Side-chain preferences of a minibinder against a helix-turn-helix protein

The target is a helix-turn-helix domain-containing protein from Alphaproteobacteria. Its site spans an arginine-rich helical face, a basic loop with its flanking strands, and a segment near the C-terminus.

Target sequence: MSTYLTQREAAEALRLSERTLERHRLTGTGPRFVKAGRRVLYRPADIEAWAEANTYASTSESKEVANG

Starting minibinder, 92 residues: GAEILSIERVHVRNARGQEFDAWKAHVRVTDASGRVRTVDAERPLESDAEPLDPNREQVFFVPKSELSEADARSVSRALRRQNPGMRLFTYN

A model of the two together, with the target as the first chain:
Amino acid sequence: MSTYLTQREAAEALRLSERTLERHRLTGTGPRFVKAGRRVLYRPADIEAWAEANTYASTSESKEVANG
Amino acid sequence: GAEILSIERVHVRNARGQEFDAWKAHVRVTDASGRVRTVDAERPLESDAEPLDPNREQVFFVPKSELSEADARSVSRALRRQNPGMRLFTYN
């Protein structure tokens, strides 16, 4: 049994790229997460709670820097 | 231009007090006027045990306010010279 989601699974559930979830982790603007041993994991309840709080449009984005 | 001085694993705490590990690239940036400064680009880790993987896309982040567009391009190139899979993203 596992009630925990990997970063990929959490991103899929939220319909976000993994990059967006990584950025949210860095800035503290994403779902709560836990460290299970040495891995970052997400509980479905925390994903759902964050999604509900953020059902309105988000203005936070990251942008890839093109090489010159 | 830009030069990667080091890439090290660090333990970080975000603005919400949540803790995780990241790769931090410490970058020397020389702007068009010749002024030199350092900036940090960070890649949050999903697993504390994993090394940088040269065969996977590796996204590093830097705040948009930290770098001009020209300097950001220089940093992006420096990361790719270090490892072709490394990418720089800016955020607000």
């Amino acid at each position: 049994m596992s009630t925990y989601l990997t970063q990929r699974e959490a991103a899929e559930a939220l319909r976000l790229s993994e990059r967006t979830l990584e950025r949210h982790r860095l800035t503290g603007t994403g779902p709560r997460f836990v460290k299970a041993g040495r891995r970052v994991l997400y509980r479905p309840a925390d994903i759902e709670a964050w999604a509900e709080a953020n059902t309105y449009a988000s203005t936070s984005e990251s942008k890839e820097v093109a090489n010159g | 231009g830009a030069e990667i001085l080091s890439i090290e694993r660090v333990h970080v705490r975000n603005a919400r007090g949540q803790e995780f590990d990241a790769w931090k690239a410490h970058v020397r940036v020389t702007d068009a006027s010749g002024r030199v400064r350092t900036v940090d680009a960070e890649r949050p880790l999903e697993s504390d045990a994993e090394p940088l993987d040269p065969n996977r896309e590796q996204v590093f982040f830097v705040p948009k306010s930290e770098l001009s567009e020209a300097d950001a391009r220089s940093v992006s190139r420096a990361l790719r010279r270090q490892n072709p899979g490394m990418r720089l993203f800016t955020y607000n």

All structures and binding outcomes described here come from computation, and none from measurement. Each design is made from, and compared with, the current lead, which is initially the starting minibinder. Edited positions always belong to the binder.

The first design, V59I with Y91P, is a poorer predicted binder. In the current lead, V59 rests against target R19, and Y91 against target R23, L26, T27 and S62. The variant cannot be placed reliably. Proline removes an aromatic ring and suits strands badly, which may explain the loss, although neither edit is tested alone.

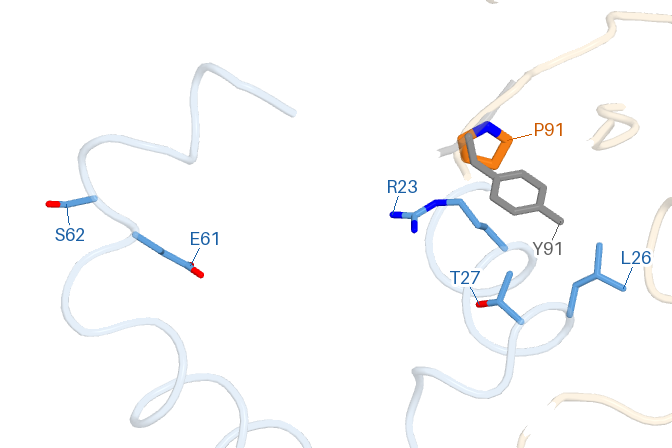
Y91P near target R23, L26, T27, E61 and S62, with the old side chain gray, the new one orange and target residues blue. Each close-up shows one of several predicted models, with close polar atoms joined by dashes; the text follows the consensus of the predictions, so the two can differ.

V59R with R87K is predicted to improve binding, and this design becomes the current lead. Arginine at 59 keeps the contact with target R19 and adds a salt bridge to target E22, which valine cannot make. Lysine at 87 preserves the bridge to target E64 and also packs against it. The added charge pair is a plausible source of the gain.

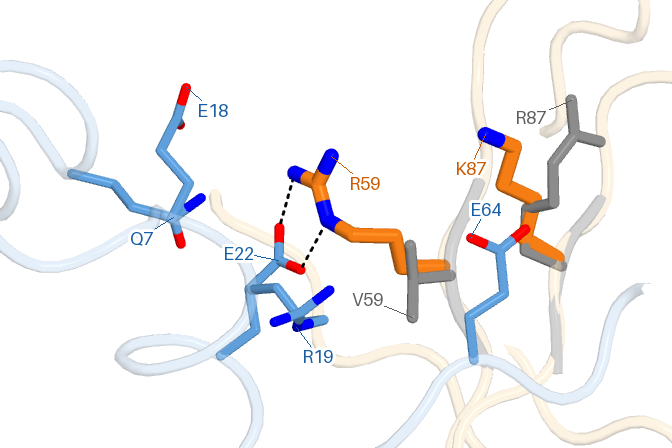
V59R and R87K with target E18, R19, E22 and E64.

Together, R9Y, S47E and T90V give a better predicted binder, and all are carried forward. Serine 47 only grazes the target's basic loop, whereas glutamate pairs with its R39. Valine, a good strand former, packs on target V65 and recovers a backbone hydrogen bond to target K63 that T90 makes in the starting design. Position 9 has no stable target contact with either residue.

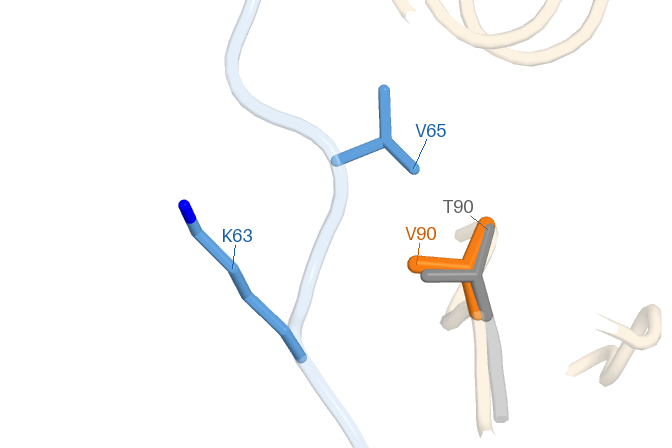
T90V beside target K63 and V65.

Combining N14Y, F89R and V90H is predicted to impair binding severely. Beforehand, N14 hydrogen-bonds to the backbone of target R25, F89 lies against target R19, K63 and E64, and V90 pairs with target K63. No dependable pose emerges afterwards, so repulsion between the new arginine and the target's basic residues is only one possible cause.

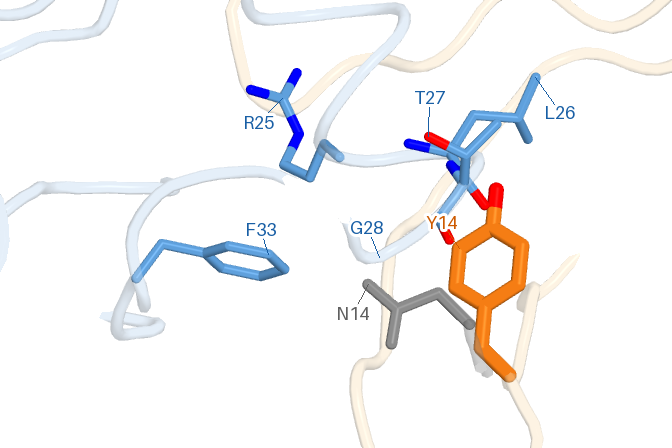
N14Y laid onto the earlier design's pose, near target R25, G28 and F33.

The design with R59K, F89N and Y91W is a far poorer predicted binder. It alters the residue bridging to target E22, removes the ring beside target R19 and K63, and enlarges the one against target R23, T27 and S62. Disturbed aromatic packing could be responsible, but the modelled complex is too uncertain to show new contacts.

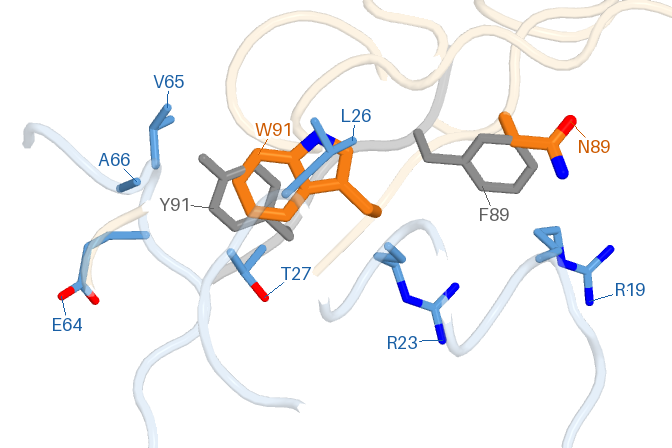
Y91W and F89N among target R19, R23, T27 and E64.

A72L, L88Y and V90Q are jointly predicted to impair binding. All three original side chains pack around target V65, and none of the replacements does. The backbone bonds from 88 and 90 to target V65 and K63 disappear, as does the bridge from binder K87 to target E64. This cluster seems to have little tolerance for the combined bulk and polarity.

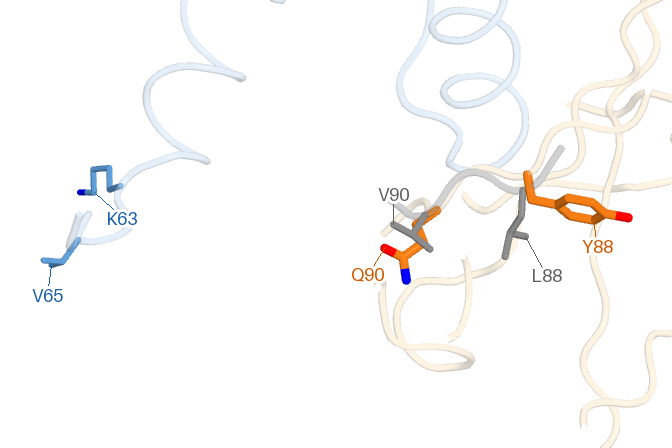
V90Q and L88Y with target K63 and V65.

With Q18W and V90L, predicted binding is essentially unchanged, so the current lead stays. Tryptophan extends the contact at 18 from target F33 to P31 and R32, but leucine loses the backbone bond to target K63 and only brushes V65. A gain and a loss may be cancelling.

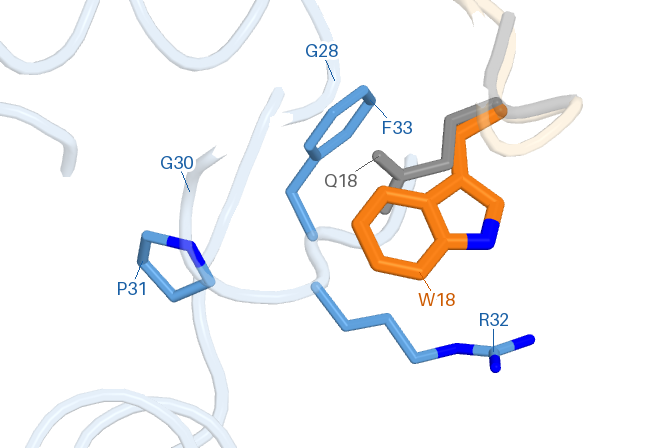
Q18W beside target P31, R32 and F33.

The edits E47K, A49Y and K87R yield a better predicted binder, which takes over as the current lead. Tyrosine packs against target R38, which alanine scarcely reaches, and the restored R87 keeps the bridge to target E64. Lysine 47 packs on target R39 but turns a salt bridge into a meeting of like charges. Added packing may therefore outweigh charge matching at this loop.

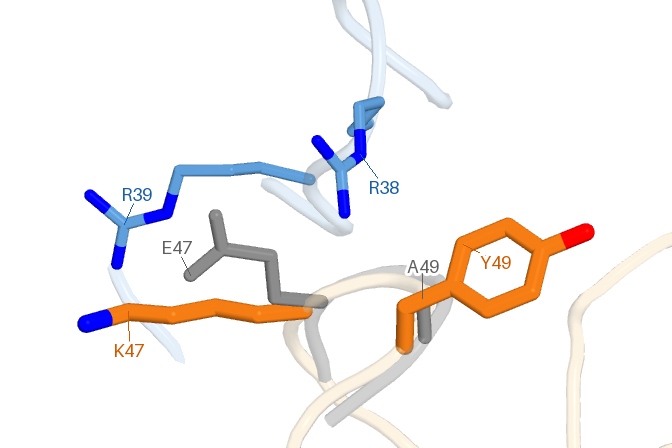
E47K and A49Y with target R38 and R39.

Introducing E46D, K47A and F89M is predicted to impair binding greatly. The shorter aspartate loses the salt bridge to target R39 and the hydrogen bond to the backbone of target Q7, while alanine gives up the packing on R39. Methionine touches the same target residues as phenylalanine, so any cost at 89 is not evident from the contacts.

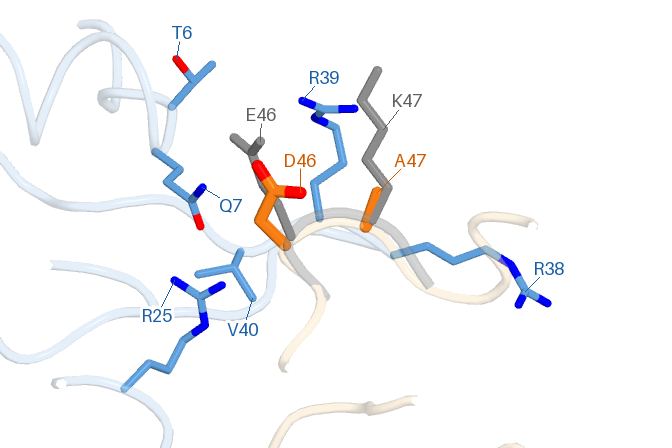
E46D and K47A near target Q7, R38, R39 and V40.

D21Y, D48F and A72G make a much poorer predicted binder, for which no trustworthy pose is found. In the current lead, D21 hardly meets the target, A72 touches target V65, and D48 bridges to target K35 while bonding through its backbone to target R38. Phenylalanine cannot keep that salt bridge, and glycine may loosen the binder's helix.

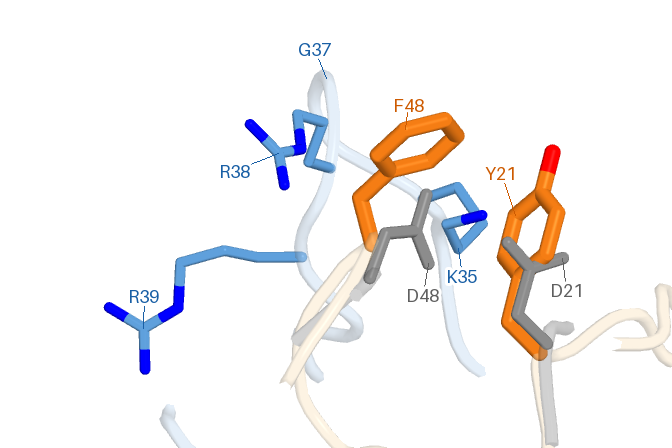
D48F and D21Y laid onto the earlier design's pose, near target K35, R38 and R39.

The combination of E42Y, L88K and F89D is predicted to impair binding sharply. E42 originally packs on target L26, L88 on target V65, and F89 on target R19, K63 and E64. The variant's placement is uncertain, but putting charges at two hydrophobic strand positions probably spoils their packing.

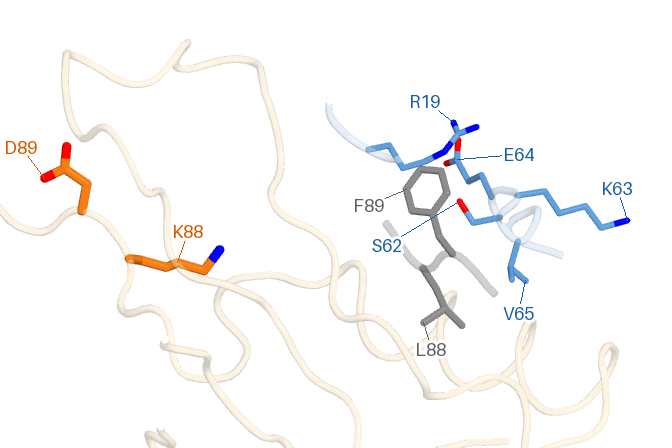
F89D and L88K overlaid on the earlier design's pose, with target R19, K63, E64 and V65.

A design carrying E46N, F61R and R87H is a far poorer predicted binder, with no reliable pose. The edits remove the charge facing target R39 and probably weaken the pairing with target E64. They also replace a ring lying across target R19, E22, R23 and L26 with a cation that those arginines may repel.

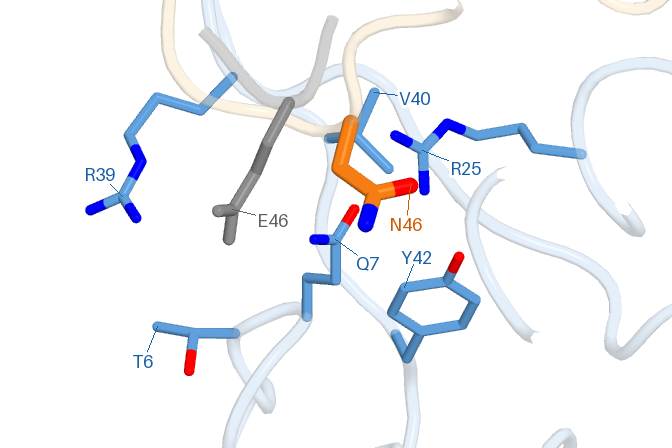
E46N laid onto the earlier design's pose, near target Q7, R39 and V40.

E46D, N55G and S76A leave predicted binding about where it is, and are not kept. Aspartate again loses the bonds to target Q7 and R39 while retaining backbone pairing with target V40. Alanine 76 still packs on target V65 without serine's hydrogen bond, and position 55 has no steady contact. Since E46D is tolerated here, its earlier showing with K47A and F89M likely owes more to those edits or to the combination.

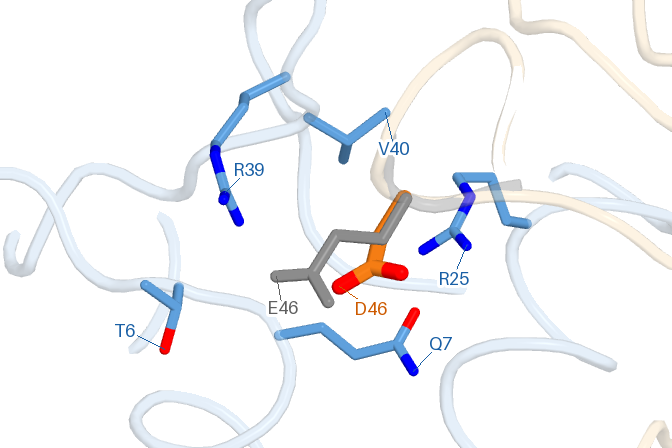
E46D with target Q7, R39 and V40.

Pairing R16A with R59W makes little difference to predicted binding, and the current lead stands. Alanine loses hydrogen bonds to the backbone of target G28 and G30. Tryptophan stays against target R19 but cannot bridge to target E22; binder R43 takes up that bridge, perhaps compensating.

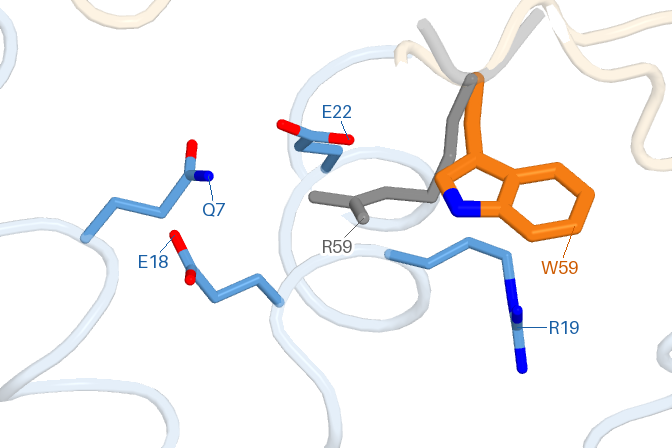
R59W beside target E18, R19 and E22.

R43A with E46S is predicted to impair binding heavily, and leaves the pose unresolved. R43 only skims target E22 in the current lead, whereas E46 engages target Q7, R39 and V40. Serine may be unable to stand in as aspartate can, or R43 may matter more than its contacts suggest.

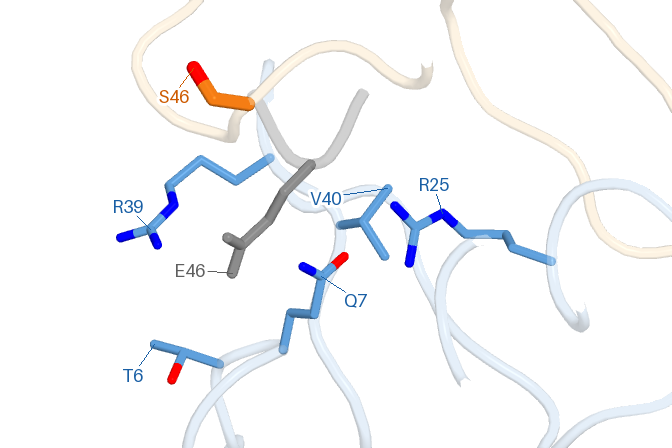
E46S overlaid on the earlier design's pose, near target Q7, R39 and V40.

E42S, L45D and R59Q produce a much poorer predicted binder. Serine still touches target L26 and glutamine target R19, but the bridge from 59 to target E22 and the backbone bond from 45 to target R25 are gone. The binder shifts, losing the E46 hydrogen bond to target Q7 and the K47 packing on target R39, which suggests that its loop is displaced.

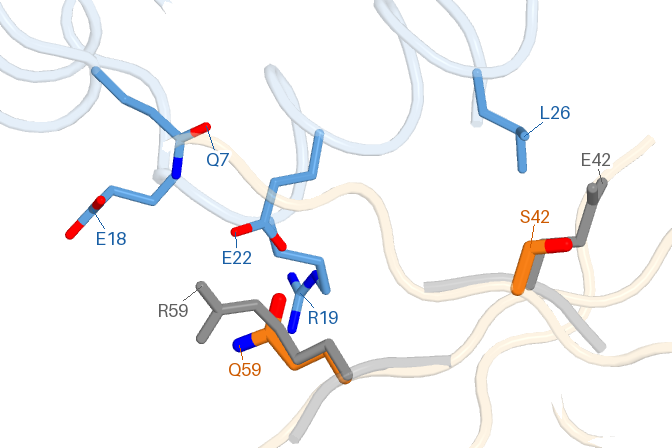
R59Q and E42S with target R19, E22 and L26.

The best design overall is thus the lead established by E47K, A49Y and K87R. It differs from the start by R9Y, S47K, A49Y, V59R and T90V, and is a far better predicted binder with a confidently modelled interface.

Final sequence: GAEILSIEYVHVRNARGQEFDAWKAHVRVTDASGRVRTVDAERPLEKDYEPLDPNREQRFFVPKSELSEADARSVSRALRRQNPGMRLFVYN

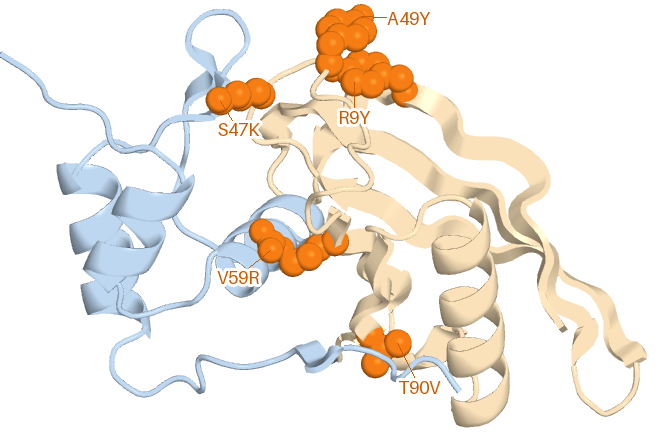
The whole final complex, with the target pale blue, the binder pale orange and side chains that differ from the start as orange spheres.

Against this target, the predictions favor a binder strand that pairs with the backbone of target K63 and V65. It carries leucine at 88, valine at 90 and the aromatic F89 and Y91, with a small residue nearby at 72 and a cation at 87 for target E64. On the target's helical face, they favor keeping F61 and supplying an arginine, as at 59, for target E22. At the target's basic loop, they favor binder L45, acidic residues at 46 and 48, and side chains at 47 and 49 long enough to pack on target R39 and R38.

The predictions disfavor proline or charges at binder positions 88 to 91, crowding around target V65, and stripping the acids from the binder's loop. Because every design changes several residues at once, these preferences are inferences from combinations of edits.